# Editing a nanobody against a MAP3K5-like target

The target is mitogen-activated protein kinase kinase kinase 5-like from Amniota, possibly a single domain of it.

Target sequence: MKIETNRLLEELVQKEKELQALLCQAIEEKDQEIKHLKLKSQPIDIPGLPACHLNSPGANTEDSELTEWLRENGADEDTISRFLAEDYSLADVLYYVTRDDLKCLRLRGGMLCTLWKAITDFRDKQT

Starting nanobody, numbered sequentially along the chain: EVQLVESGGGLVQAGGSLRLSCVASGIIISTADMAWYRQPPGNERDWVATIVDHTTDYADSVKGRFTVSRDNAKNTLYLQMNSLEPEDTATYYCWDLERDIWGQGTLVTVSS

This is the structural model for those sequences.
Amino acid sequence: MKIETNRLLEELVQKEKELQALLCQAIEEKDQEIKHLKLKSQPIDIPGLPACHLNSPGANTEDSELTEWLRENGADEDTISRFLAEDYSLADVLYYVTRDDLKCLRLRGGMLCTLWKAITDFRDKQT
Amino acid sequence: EVQLVESGGGLVQAGGSLRLSCVASGIIISTADMAWYRQPPGNERDWVATIVDHTTDYADSVKGRFTVSRDNAKNTLYLQMNSLEPEDTATYYCWDLERDIWGQGTLVTVSS
Repeated sequence: MKIETNRLLEELVQKEKELQALLCQAIEEKDQEIKHLKLKSQPIDIPGLPACHLNSPGANTEDSELTEWLRENGADEDTISRFLAEDYSLADVLYYVTRDDLKCLRLRGGMLCTLWKAITDFRDKQT
Repeated sequence: EVQLVESGGGLVQAGGSLRLSCVASGIIISTADMAWYRQPPGNERDWVATIVDHTTDYADSVKGRFTVSRDNAKNTLYLQMNSLEPEDTATYYCWDLERDIWGQGTLVTVSS
């Protein structure tokens, strides 16, 4: 009887790991689709001039706001890079990112906890 | 209702050991993402350790001295604290990340 209980708990743990991996894969696929849609909205070039596509004001503003918020909450440069690679805006992080989204960034446990607490504290103030 | 209850704190001399317990009700500890925090007197809560997706991680100041474990049959999260130093004096809390629920805390005092 005790052996069956331990086996069931081990199976539950293994199933949870498998589900988390599938969820992270699905989130990554969704994030790639979002990136594709954002690229379609880039400005067109001005005829007769060299392309000035390096000036994407929305991307720079989003990166700056998110980076500042992350640094205020103790994020190191590796953490900031992981967020920027997913093209999250600060609004995405504060209003829409889930705990599972954060887990898929593969952050250190302390960073995960600190950022998730900051997000939930922000969201609690909005209600 | 979900509740977390910490226990096992107390007075211990430097170099000693304590094991803290966090007993959960209303959730299944074996599948929960959990953390240990501590709040030194007059300071903010500091992260100590996590167990997320069954992987443990520790603050650098406690790595090698503290160990997180679970007892799934008792629905309990443990923090084994060895080689305690006066700087470890704090109220220790467990936290359920998903539900944003904290225990009441258990005081650990480490004397010289």

All structures and effects described here were predicted, and none came from an experiment.

## Around target R99, K103 and R108

The starting design served as the reference, the best design so far. The first variant made the edit E98L in CDR3, where E98 packed against target R99 and formed a salt bridge with it. This was expected to reduce affinity. No reliable binding pose emerged, probably because leucine cannot pair with arginine's charge.

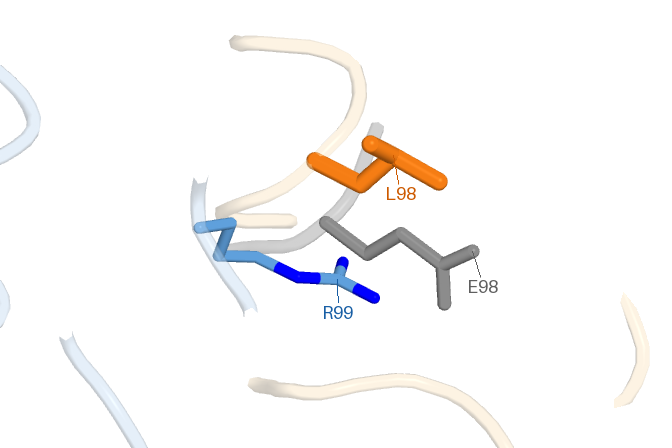
E98L beside target R99, with the old side chain gray, the new one orange and target residues blue. The close-ups each come from a single predicted structure, whose polar contacts are dashed; only those that persist from model to model count as bonds in the text.

D57S changed a CDR2 aspartate that lay against target R108, formed a salt bridge with it and hydrogen-bonded to the target G109 backbone. Affinity was expected to fall sharply, and the pose became uncertain. Serine can hydrogen-bond, but it is shorter and neutral, so it likely could not hold the arginine.

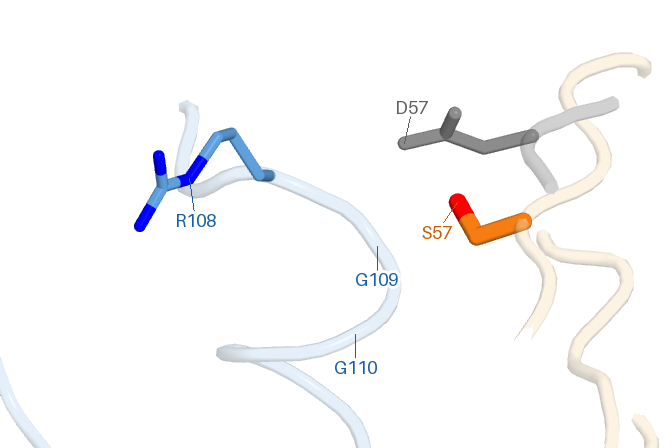
D57S with target R108, G109 and G110.

D33L+E98R replaced two acids: D33 in CDR1, which bridged target R99 and K103, and E98, the other partner of R99. A large reduction in affinity was expected, with no dependable pose. Together the edits removed both counter-charges and added a positive one, which this basic patch would plausibly repel.

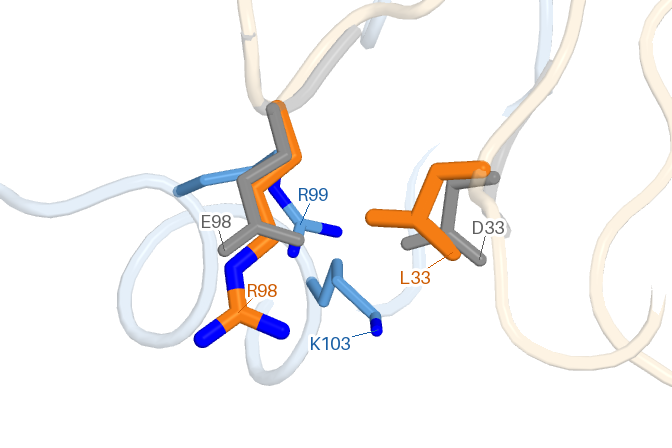
D33L+E98R laid onto the reference pose, with target R99 and K103.

D57E+W95I lengthened the acid paired with target R108 and shrank a CDR3 tryptophan resting on target C113, W116 and K117. The pair was expected to reduce affinity greatly. The model could not place this variant with confidence. Glutamate kept the charge but may have reached too far, or the loss of the broad aromatic ring may have been responsible.

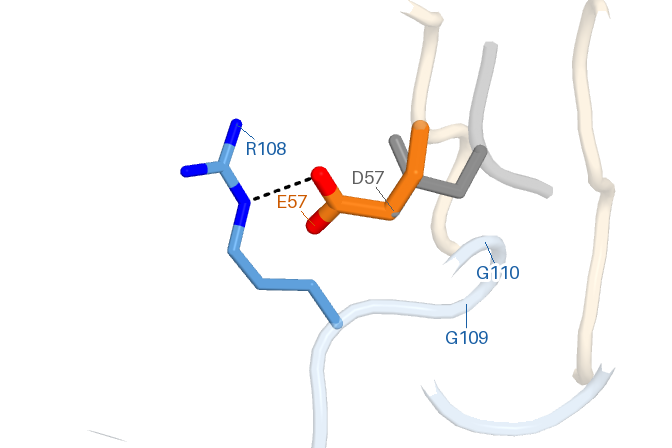
The D57E edit with target R108, G109 and G110.

D33V+L97R altered the acid between target R99 and K103, along with a CDR3 leucine that touched target C113 and hydrogen-bonded through its backbone to target W116. Expected affinity dropped steeply, and no convincing pose was found. Lost salt bridges and a new positive charge near a basic surface were both plausible causes.

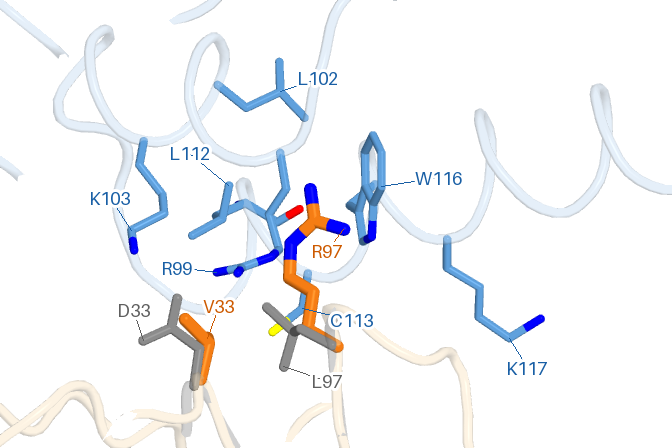
D33V+L97R laid onto the reference pose, with target residues including R99, K103, C113 and W116.

In D57A+L97I, the partner of target R108 was cut back to a methyl group, and the leucine on target C113 became its isomer. This was expected to reduce affinity severely, leaving the pose unresolved. Alanine's inability to form a salt bridge could explain that, although isoleucine's different branching may also have mattered.

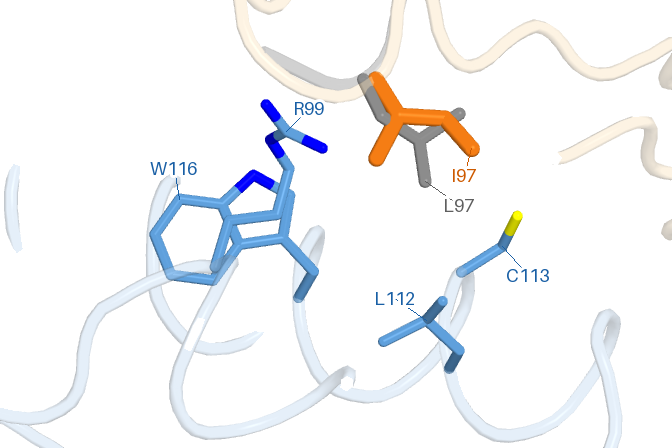
The L97I edit laid onto the reference pose, with target R99, L112, C113 and W116.

T31A+D33S shortened two CDR1 residues: T31, which leaned on target L12 and E16, and D33, which paired with target R99 and K103. A much lower affinity was expected, and the placement was unreliable. The variant presumably gave up both packing and charge attraction, in unknown proportions.

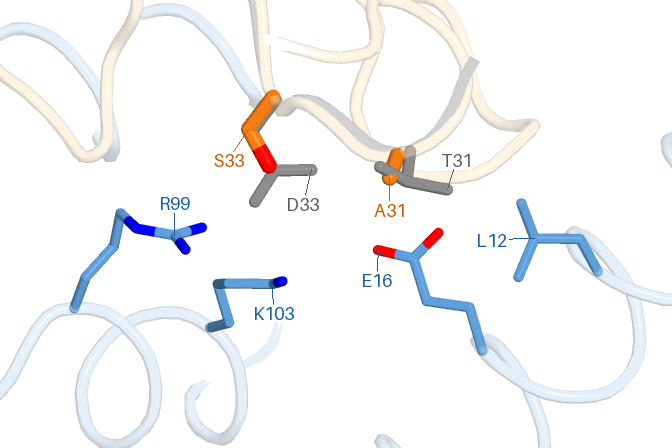
T31A+D33S laid onto the reference pose, with target L12, E16, R99 and K103.

D57R+Y58S changed two CDR2 neighbours of target R108, one forming the salt bridge and the other a hydrogen bond through its backbone. These edits were expected to reduce affinity strongly. No firm pose appeared. Setting arginine against arginine was the likelier problem, since serine retains a backbone, but the edits were not separated.

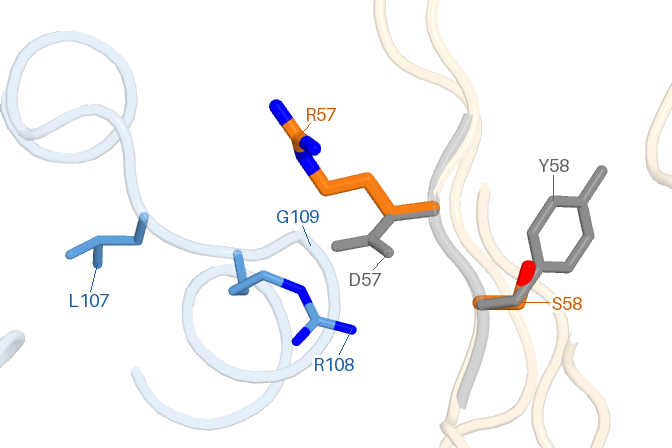
D57R+Y58S laid onto the reference pose, with target L107, R108 and G109.

V52A+Y58F trimmed a CDR2 valine that sat against target K103 and L112, and removed the hydroxyl from Y58, whose backbone bonded to target R108. Affinity was expected to decline, and the pose was doubtful. Alanine may have left a gap beside the target leucine, though a role for the hydroxyl could not be excluded.

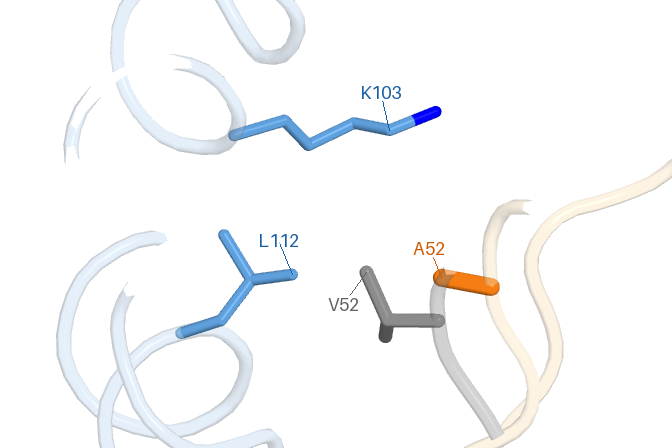
The V52A edit with target K103 and L112.

D33Q changed only the aspartate bridging target R99 and K103. By itself it was expected to reduce affinity greatly, and it yielded no trustworthy pose. Glutamine is polar but neutral and longer, which suggested that this site needed a compact negative charge.

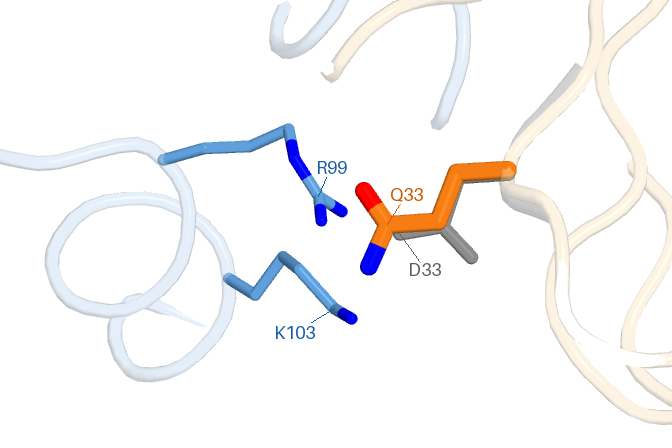
D33Q laid onto the reference pose, with target R99 and K103.

D57H put an imidazole ring in place of the acid that held target R108 and the G109 backbone. The expected loss of affinity was large, with no settled pose. Histidine offers no negative charge and may have been too bulky for this loop.

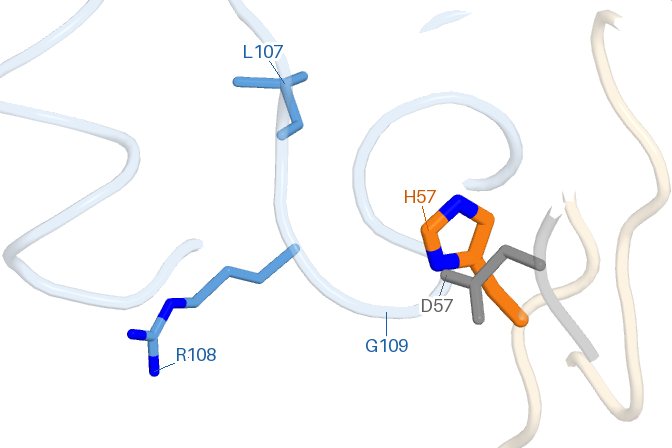
D57H with target L107, R108 and G109.

## The face of the target helix at G109 and C113

T50V swapped a hydroxyl for a methyl group on a CDR2 residue that rested on target G109 and C113. It was expected to enhance affinity greatly, and the variant became the reference. V50 kept both contacts while its neighbours adjusted. Binder D57 now packed against target G109 and moved its hydrogen bond to the G110 backbone, and framework Y37 reached target K117. Binder W47 lost contact with target G109, as did binder V52 with target K103. Valine has nearly threonine's shape, so the likely benefit was no longer burying a polar group against a largely nonpolar surface.

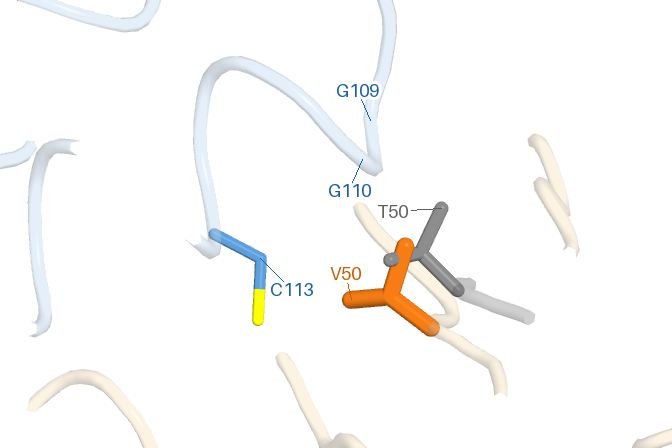
T50V with target G109, G110 and C113.

## Near the target's N-terminal helix and the R108 loop

D53K reversed a CDR2 charge that formed a salt bridge with target K103 but also lay near the like-charged target E16. The reversal was expected to reduce affinity sharply, and no credible pose remained. Any attraction to E16 was apparently outweighed by placing one lysine against another.

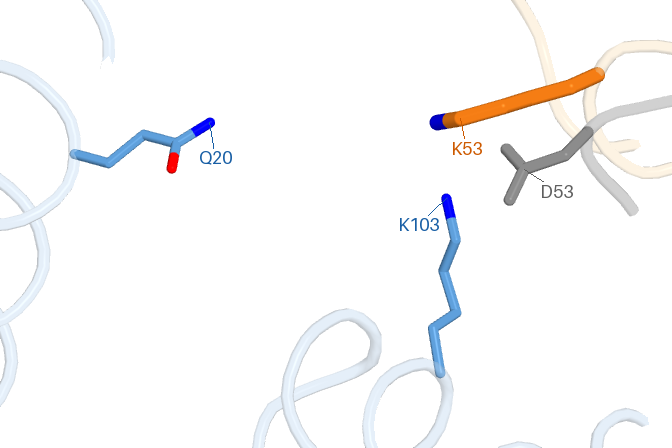
D53K with target Q20 and K103.

H54D+D100T changed a CDR2 histidine lying on target V13 and K17, and a CDR3 aspartate close to target D124. This combination was expected to enhance affinity and was carried forward as the reference. D54 formed a salt bridge with target K17, T100 packed against target T120, and binder D53 no longer sat near target E16. The new ion pair, the relief of repulsion or both could have helped.

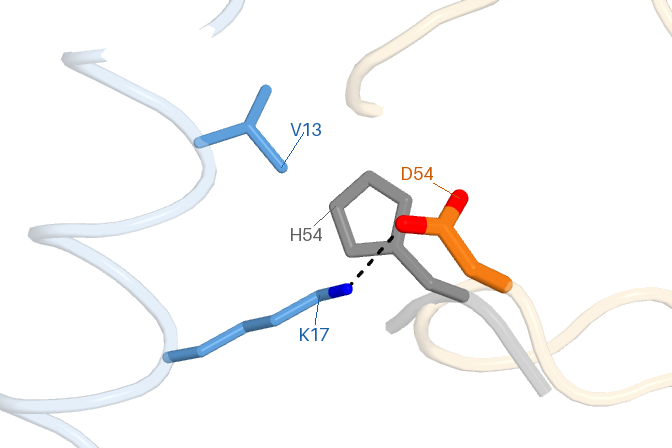
The H54D edit with target V13 and K17.

S30L+D57V made two positions hydrophobic. S30 in CDR1 only grazed target L9 and V13, whereas D57 engaged target R108, G109 and G110. Affinity was expected to suffer badly, and the pose could not be established. The earlier single edits at 57 made the lost aspartate the main suspect, leaving leucine's own effect unknown.

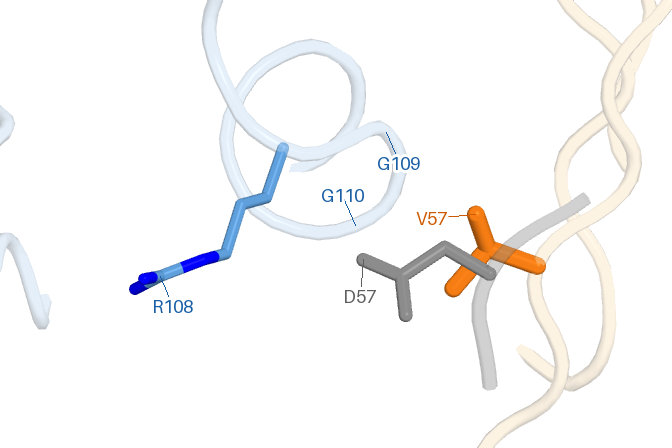
The D57V edit with target R108, G109 and G110.

S30E+M34I replaced the same serine near target L9 and V13, plus a CDR1 methionine with no lasting target contact. An enhancement in affinity was expected, and this variant became the reference. E30 packed against target V13, while I34 stayed out of contact. Binder L97 gained a contact with target L112, and binder Y37 and W95 stopped packing on target C113. Isoleucine may have subtly reshaped the binder from within, but the contacts gave no clear explanation.

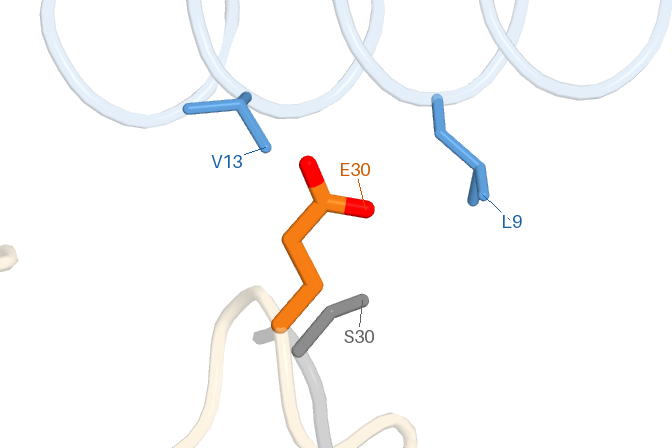
The S30E edit with target L9 and V13.

E30S+D54H restored two original residues, removing the glutamate on target V13 and the aspartate paired with target K17. Affinity was expected to stay about the same, so the reference was kept. S30 made no steady contact, while H54 touched target V13 and hydrogen-bonded to target E16. Histidine's contacts may have offset the lost ones. The result also hinted that D100T and M34I, both still present, accounted for much of the preceding two gains, though neither was tested alone.

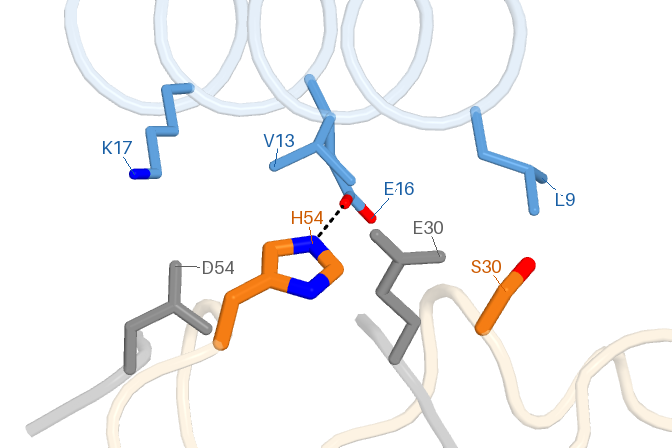
E30S+D54H with target L9, V13, E16 and K17.

D57N substituted an amide for the acid that paired with target R108, packed on G109 and bonded to the G110 backbone. It was expected to reduce affinity. N57 still touched target G109 and hydrogen-bonded to its backbone, but the salt bridge was gone. Because asparagine closely matches aspartate in size, this pointed to the charge itself.

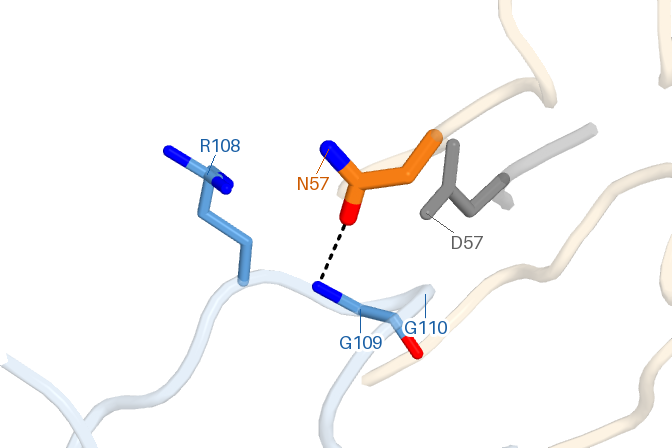
D57N with target R108, G109 and G110.

D57G removed that side chain from its place against target R108, G109 and G110 altogether. Lower affinity was expected here too. G57 had no persistent contact, and although binder W47 regained target G109, this apparently could not replace the salt bridge and hydrogen bond. Both this variant and D57N kept a pose, perhaps because the improved reference tolerated the loss better than the starting design had.

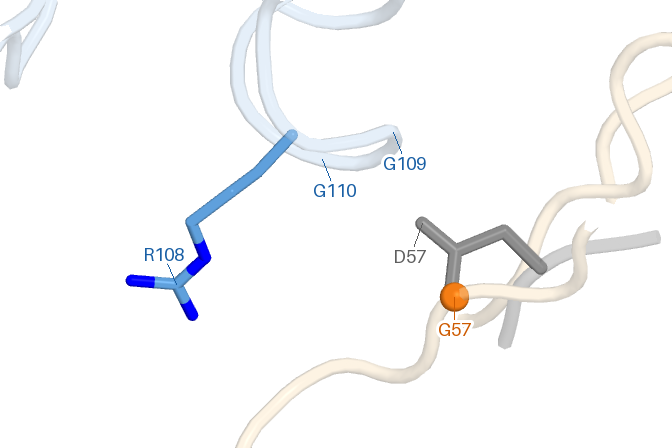
D57G with target R108, G109 and G110.

## The interface as a whole

The best design carried S30E+M34I+T50V+H54D+D100T. It was expected to enhance affinity greatly over the starting nanobody, and its interface was predicted with confidence.

Final sequence: EVQLVESGGGLVQAGGSLRLSCVASGIIIETADIAWYRQPPGNERDWVAVIVDDTTDYADSVKGRFTVSRDNAKNTLYLQMNSLEPEDTATYYCWDLERTIWGQGTLVTVSS

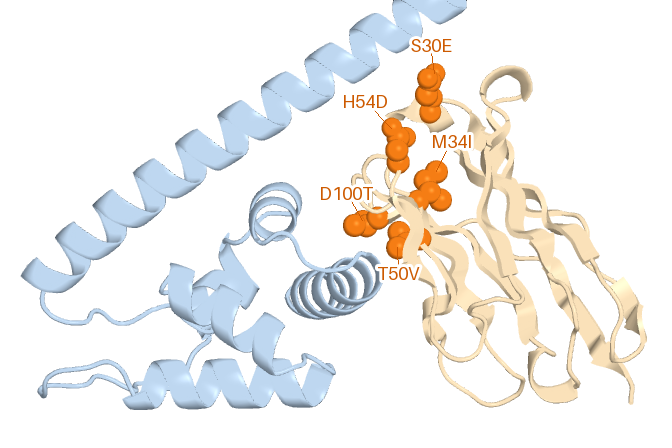
The final complex, with the target pale blue, the binder pale orange and side chains that differ from the start as orange spheres.

The predictions favored a binder that met the target's basic residues with acids: D33 against R99 and K103, D53 against K103, D57 against R108, and E98 against R99. Aspartate was preferred to every alternative tried at 33 and 57, although glutamate at 57 was tested only alongside another edit.

They also favored nonpolar packing along the target helix from G109 to K117. Valine at binder position 50 gave the clearest single gain. Binder W47, V52, W95 and L97 covered the same helix, but evidence for the last three came only from paired edits, and W47 was never changed.

At the edges, the preferences were less certain. Neutral threonine at binder position 100 and isoleucine at 34 belonged to improved designs, while positions 30 and 54 accepted either the new acidic pair or the original serine and histidine. The predictions argued against neutralizing or reversing the four central acids and, more tentatively, against burying a hydroxyl at position 50 or leaving an acid near target D124.